# Editing a helical minibinder against a family I36 peptidase inhibitor

The target was a peptidase inhibitor family I36 protein, or possibly one domain of it. Its binding site spanned strands and neighbouring loops, mixing hydrophobic, polar and charged side chains.

Target sequence: MRKHVLGTLAGAGALAGVMITAPAAHAEPDPPGCPKGYFCAYSEPDQRGTLLMKTAGDWSGEIHSVGSVFNNGYVFPGADHIDLSYGYTTSVRHICLHYNPGPGQYKANIIYATIGTVKWRGEC

Starting binder, 63 residues: MSDMSTESLRRLLAQARQLRDEYRREVAEMKRSGASSEQLEANIRRIEALIAAIEAELRKRAQ

The predicted pose of the binder on its target:
């Protein structure tokens, strides 16, 4: 009977006695001007300087001199990771960003690149 | 810069140095192929200025 299992402290004791109480993964606080649900780009590394753009959806265009990016997206399977295209004059680079707090990479220093596309996707 | 931890500055410095070296190689390739490299060279100068600023701050903290 399920009540017999729930009535024993062994279940709770197992959580206390054998459970590895790893520190909870905490979302990093929202960077300046980047509320939850947004992908954001900044003029300097480490989300410093000015906010150059934020988007809750797919975006394409040309934003120059981007120092860093941050995916503060909601957990939403199929549309919570970012395919980012960015580059310099003759080459285009790609990175896939997990949402904050991870466990995958959710921010990057691209240090003065041009962003071309931001596409929301599922798992990297 | 004064509001960043020493650990954060060291990490950023390593990232900036790596990217500077990558861009310098790209500029060399662009010059060999006859492509214009002026914009990327300007970006390298910005990265070099960032590196110098971080190095100066770290030296100050070491005193």
């Amino acid at each position: 009977m399920r009540k017999h299992v729930l009535g024993t402290l062994a279940g709770a004791g197992a959580l206390a006695g054998v459970m590895i109480t790893a520190p909870a993964a905490h979302a990093e606080p929202d960077p300046p001007g980047c509320p939850k649900g947004y992908f954001c780009a900044y003029s300097e590394p480490d989300q410093r300087g000015t906010l150059l753009m934020k988007t809750a959806g797919d975006w394409s265009g040309e934003i120059h001199s981007v120092g860093s990016v941050f995916n503060n997206g909601y957990v939403f399977p199929g549309a919570d990771h970012i395919d980012l295209s960015y580059g310099y004059t003759t080459s285009v680079r790609h990175i896939c960003l997990h949402y904050n707090p991870g466990p995958g990479q959710y921010k990057a220093n691209i240090i003065y690149a041009t962003i071309g596309t931001v596409k929301w996707r599922g798992e990297c | 810069m004064s509001d960043m931890s020493t650990e954060s500055l060291r990490r950023l410095l390593a990232q900036a140095r790596q990217l500077r070296d990558e861009y310098r190689r790209e500029v060399a390739e662009m010059k060999r192929s006859g492509a214009s490299s002026e914009q990327l060279e300007a970006n390298i100068r910005r990265i070099e200025a960032l590196i110098a600023a971080i190095e100066a701050e770290l030296r100050k903290r070491a005193q």

Binding was never measured, and all structures and outcomes here are computed predictions. Each variant was made from the incumbent, the best design up to that point.

## The N-terminal loop and the two helices

The Asp3Gly variant was predicted to bind on par with the starting design, which remained the incumbent. Asp3, in the binder's N-terminal loop, had formed a salt bridge with target Arg48, whereas glycine only grazed it. That charge pair apparently contributed little.

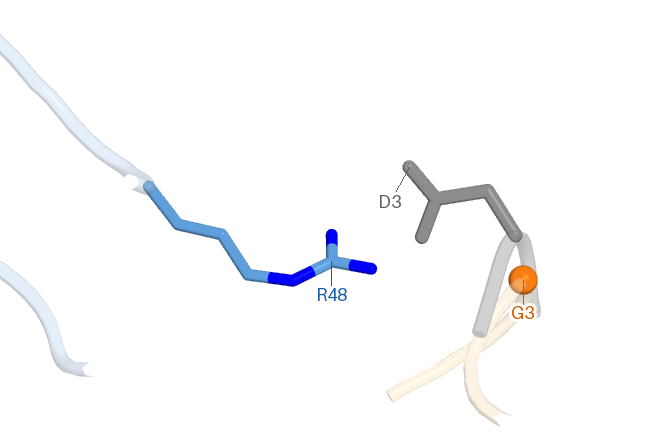
Asp3Gly beside target Arg48, with the old side chain gray, the new one orange and target residues blue. In every panel, a dashed line is a polar contact in that particular model; the discussion ignores those that don't recur across predictions.

Relative to the incumbent, Glu22Thr with Asn43Tyr was predicted to bind worse and was dropped. Binder Glu22, on helix 1, had paired with target Arg93, while binder Asn43, on helix 2, had hydrogen-bonded to the backbone of target Tyr112. The variant could not be placed reliably, so its contacts offered no explanation.

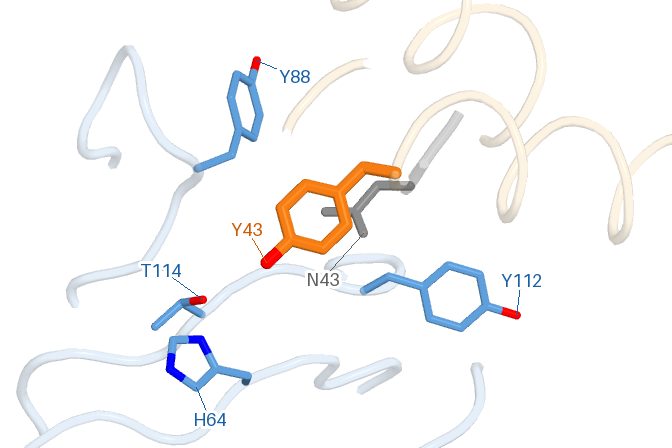
Asn43Tyr with target His64, Tyr88, Tyr112 and Thr114.

According to the model, Glu22Tyr with Tyr23Leu greatly enhanced binding, and this variant became the incumbent. Binder Tyr22 gave up the salt bridge to target Arg93. Binder Leu23 still rested against target Tyr88, but lacked tyrosine's hydrogen bonds to that residue and the target Ile110 backbone. Elsewhere, binder Leu12 gained contact with target Asn109 and Ile111, suggesting that the helix had settled more favorably.

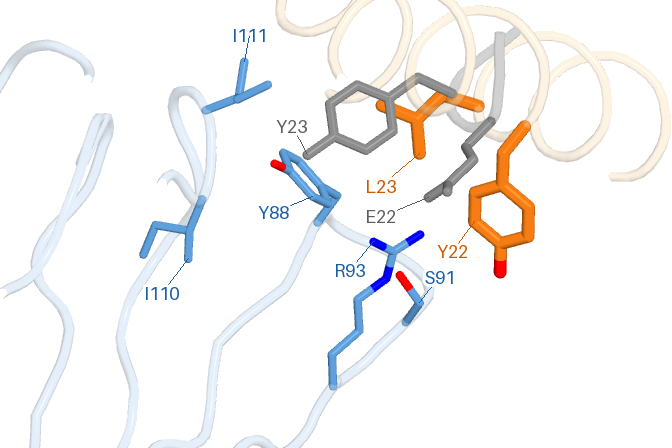
Tyr23Leu and Glu22Tyr with target Tyr88, Ser91, Arg93, Ile110 and Ile111.

The computed verdict on Arg46Ser was sharply reduced binding, and the incumbent stayed. In the starting complex, binder Arg46 had paired with target Glu44, hydrogen-bonded to target Ser65 and lain against target Tyr112. Serine was probably too short to do the same, although no dependable structure emerged to show it.

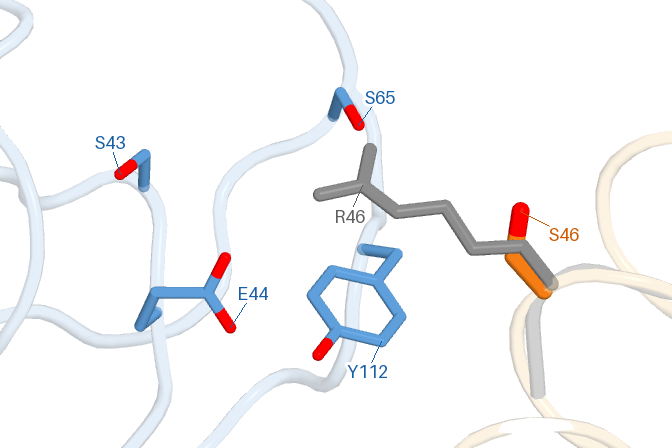
Arg46Ser with target Ser43, Glu44, Ser65 and Tyr112.

Under Tyr22Glu, predicted affinity moved upward, giving a new incumbent. The restored glutamate paired with target Arg93 again, as did binder Glu26. This reversion left Tyr23Leu as the only difference from the start, so the earlier gain could now be credited to leucine.

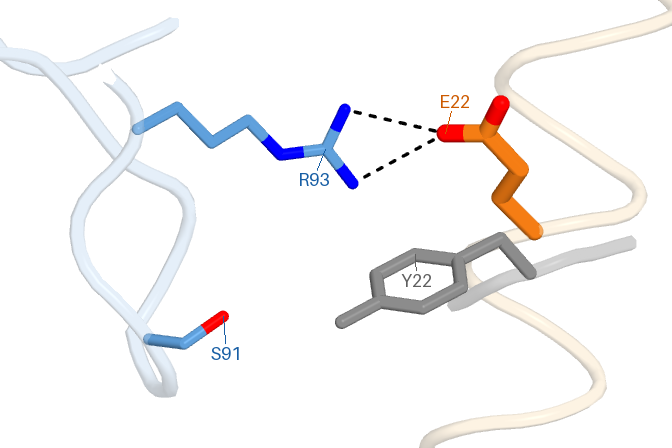
Tyr22Glu with target Ser91 and Arg93.

## Around target Ile111 and Arg93

The variant carrying Leu12Glu and Leu19His was predicted to bind far more loosely and was discarded. Binder Leu12 had sat against target Pro45, and binder Leu19 against target Tyr88 and Ile111. Polar replacements plausibly suited these nonpolar surfaces poorly, but the new arrangement was uncertain and neither edit was tested alone.

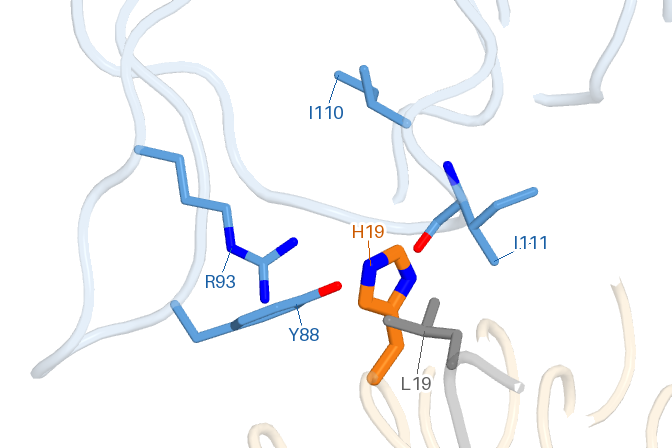
Leu19His with target Tyr88, Arg93, Ile110 and Ile111.

Compared with the incumbent, Glu22Thr with Arg46Val was expected to bind much worse and was not kept. Threonine lost the salt bridge to target Arg93. Valine preserved contact with target Tyr112 but had no polar group to offer target Ser65. Either loss could have contributed.

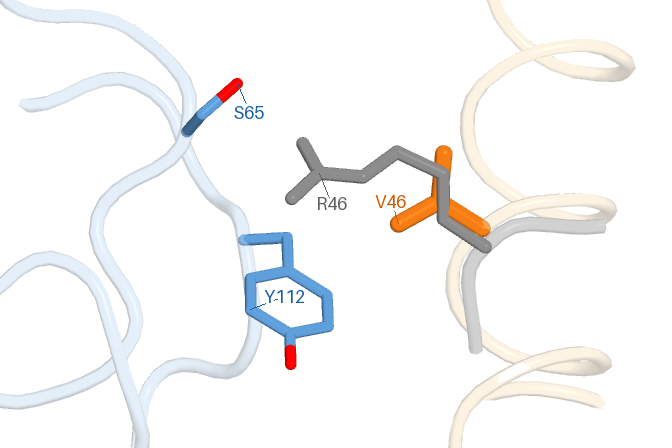
Arg46Val with target Ser65 and Tyr112.

The model indicated that Gln15Val likely diminished binding, so glutamine stayed. Valine made a hydrophobic contact with target Ile111 but gave up the hydrogen bond to target Asn109, which appeared to be the more valuable interaction.

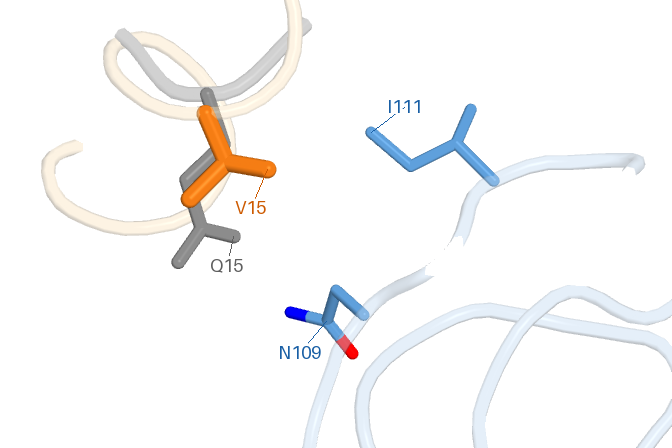
Gln15Val with target Asn109 and Ile111.

For Leu23Phe with Glu26Lys, the predicted verdict was reduced binding, and the incumbent stood. Phenylalanine met target Tyr88 as leucine had, although binder Leu40 lost contact with that ring. Lysine forfeited glutamate's hydrogen bond to target Thr90 and salt bridge to target Arg93. Added bulk, charge repulsion or both might have been responsible.

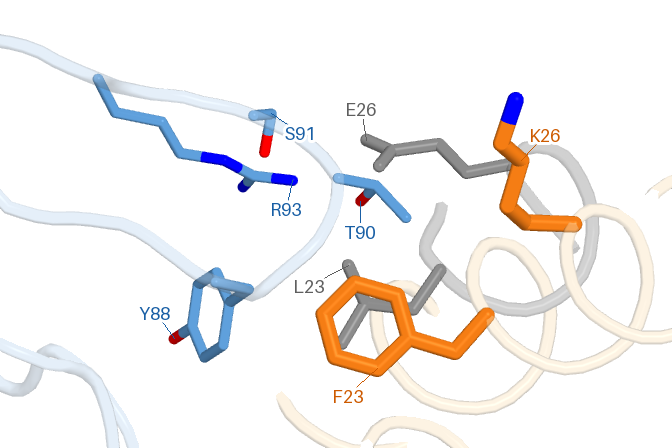
Glu26Lys and Leu23Phe with target Tyr88, Thr90, Ser91 and Arg93.

Under Asp3Glu with Glu26Ala, modelled affinity hardly moved, and neither edit was adopted. Binder Glu3 maintained the pairing with target Arg48, while alanine lost the polar bonds to target Thr90 and Arg93. Those bonds therefore looked dispensable, making their loss alone an unlikely explanation for the previous result.

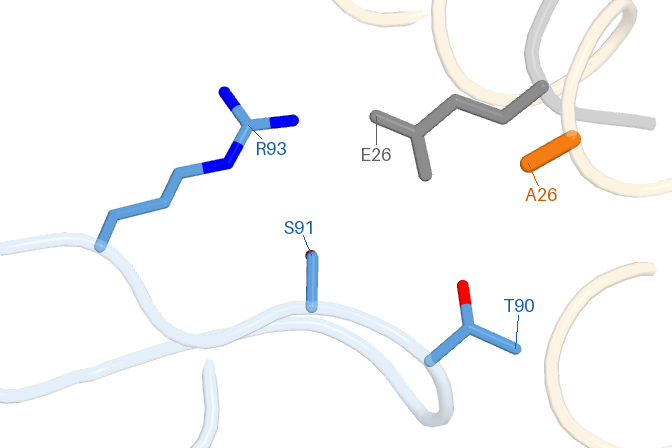
Glu26Ala with target Thr90, Ser91 and Arg93.

## Target Tyr88, Tyr112 and the surrounding rim

The variant combining Asn43Thr and Arg46Lys was predicted to bind more tightly and became the incumbent. Binder Asn43 had only skimmed target Tyr88 and Thr89, whereas threonine nestled against the Tyr88 ring, perhaps helped by its methyl group. Lysine preserved arginine's hydrogen bond to target Ser65 and contact with target Tyr112. The gain could not be assigned to either edit separately.

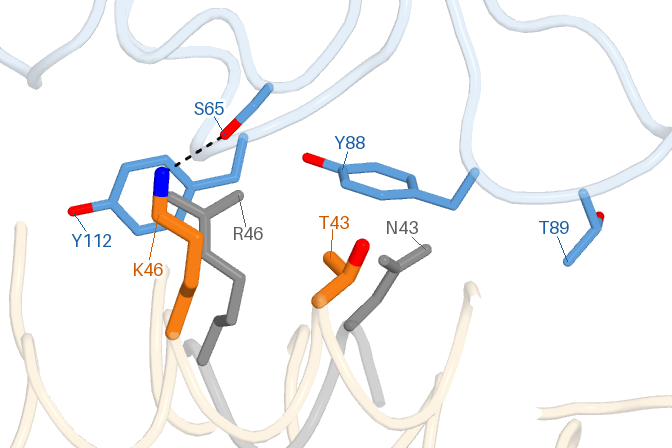
Arg46Lys and Asn43Thr with target Ser65, Tyr88, Thr89 and Tyr112.

Relative to this incumbent, Leu19Pro with Leu40Val was predicted to bind about equally and was not carried forward. Proline retained the nonpolar contacts with target Tyr88 and Ile111, while the shorter valine scarcely reached target Thr89. Because proline usually disrupts helices, this apparent tolerance deserved caution.

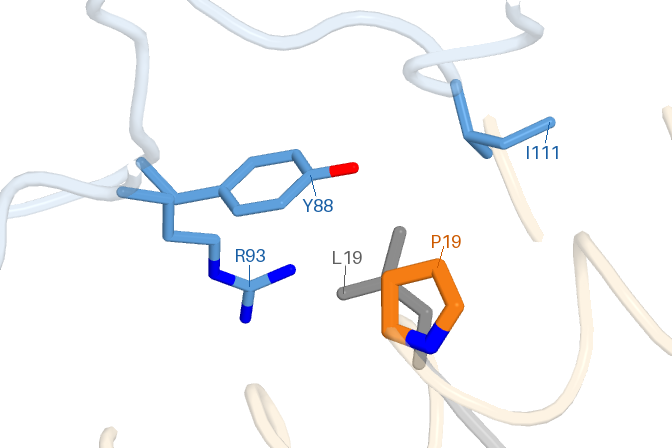
Leu19Pro with target Tyr88, Arg93 and Ile111.

By the model's account, Asp3Asn had little effect on binding, and the incumbent remained. The neutral amide lost the salt bridge to target Arg48, reinforcing what glycine had suggested about this position.

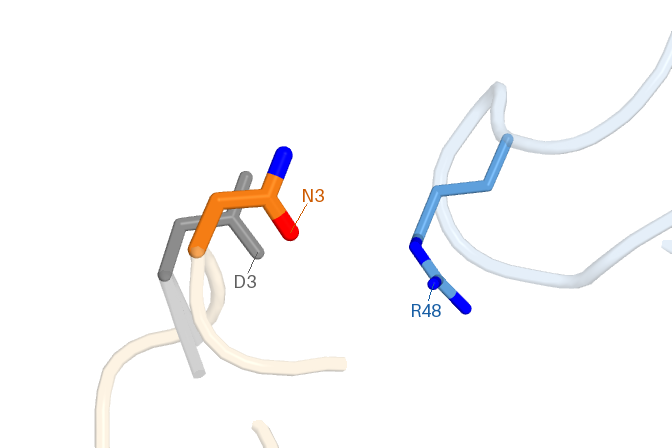
Asp3Asn with target Arg48.

The modelled verdict on Thr43Tyr with Leu50Thr was greatly reduced binding, so both were dropped. Tyrosine kept contact with target Tyr88 and added a hydrogen bond to the target Ile111 backbone. Threonine, however, largely lost leucine's contact with target Tyr112. Either the missing hydrophobic cover or the bulk at binder position 43 might have outweighed the new bond.

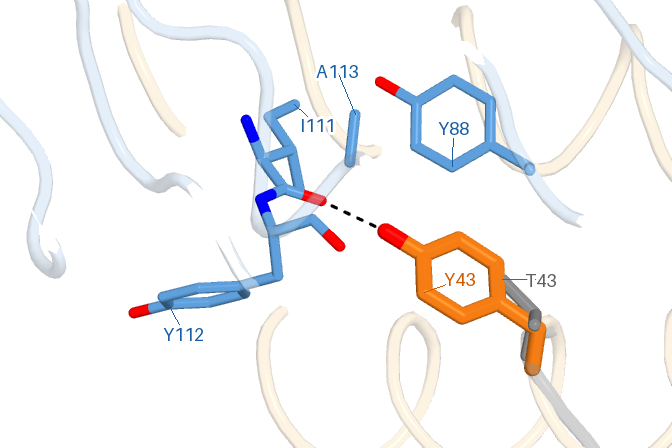
Thr43Tyr with target Tyr88, Ile111, Tyr112 and Ala113, the old binder overlaid on the new pose.

Under Lys46Val, predicted affinity fell steeply, and lysine was retained. Valine still lay against target Tyr112 but lost the hydrogen bond to target Ser65. Together with the serine result, this single edit suggested that the position needed a long side chain with a positively charged, hydrogen-bonding tip.

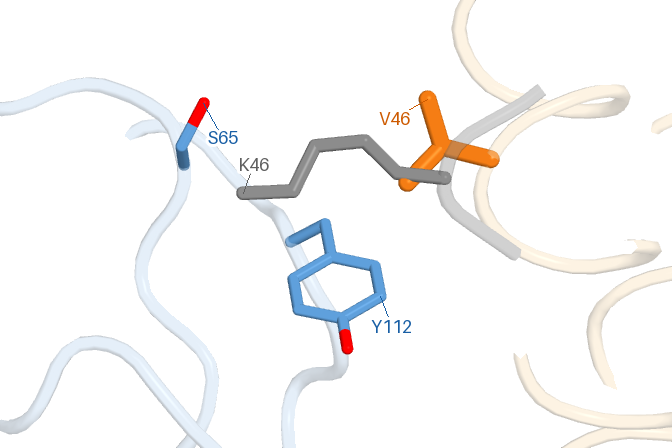
Lys46Val with target Ser65 and Tyr112.

The variant pairing Gln15Met with Leu40Phe was computed to bind far more loosely and was set aside. Methionine touched target Asn109 but could not reproduce glutamine's hydrogen bond to its backbone. Phenylalanine reached target Tyr88 as well as Thr89, while binder Thr43 lost contact with that tyrosine. Both the missing bond and crowding were plausible causes.

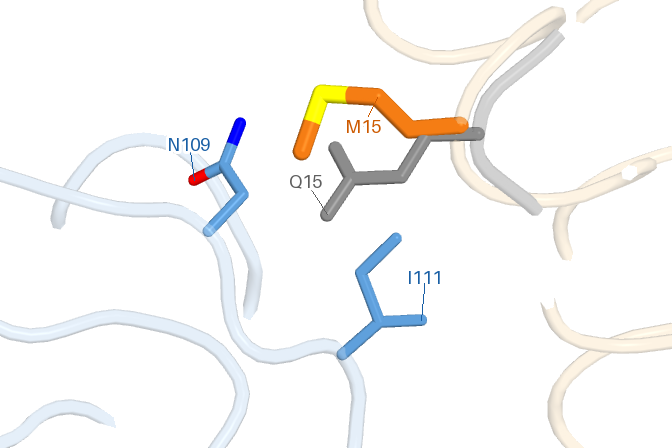
Gln15Met with target Asn109 and Ile111.

Against the incumbent, Glu22His with Leu40Asn was predicted to bind worse and was not adopted. Histidine lost the salt bridge to target Arg93, and asparagine replaced leucine's nonpolar contact at target Thr89 with a hydrogen bond. The new bond apparently did not make up for the combined losses.

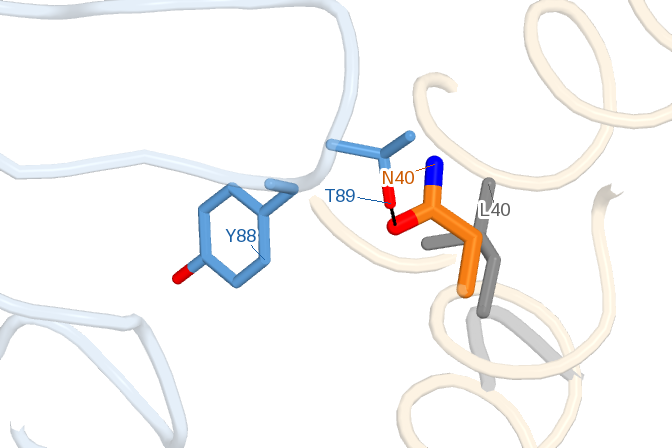
Leu40Asn with target Tyr88 and Thr89.

## The whole interface

The best design carried Tyr23Leu, Asn43Thr and Arg46Lys. It was predicted to bind far better than the start, with a confidently modelled interface.

Final binder: MSDMSTESLRRLLAQARQLRDELRREVAEMKRSGASSEQLEATIRKIEALIAAIEAELRKRAQ

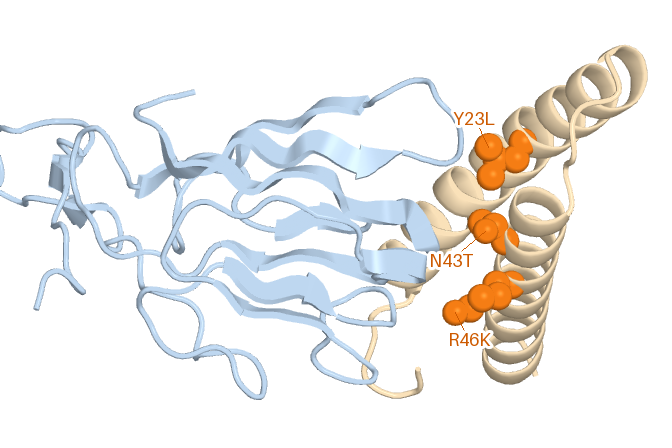
The final complex, with the target pale blue, the binder pale orange and the side chains changed by Tyr23Leu, Asn43Thr and Arg46Lys as orange spheres.

The predictions favored aliphatic side chains over the target's hydrophobic surface. The clearest case was binder Leu23 against target Tyr88. Binder Leu12 and Leu19 covered target Ile111, binder Ile47 and Leu50 met target Tyr112, and binder Leu40 met target Thr89, though their separate contributions were not established. Binder Thr43, beside target Tyr88, was favored in combination with Lys46.

Around that surface, the model preferred binder Gln15 for hydrogen bonding to target Asn109, binder Glu22 for pairing with target Arg93, and lysine or arginine at binder position 46 for reaching target Ser65. The salt bridges from binder positions 3 and 26 appeared optional.

The predictions argued most directly against short side chains at binder position 46, valine at 15, and tyrosine at 22 or 23. On the weaker evidence of paired edits, they also disfavored polar replacements for the binder's leucines at 12, 19, 40 and 50, aromatic rings at 40 or 43, and a positive charge at 26.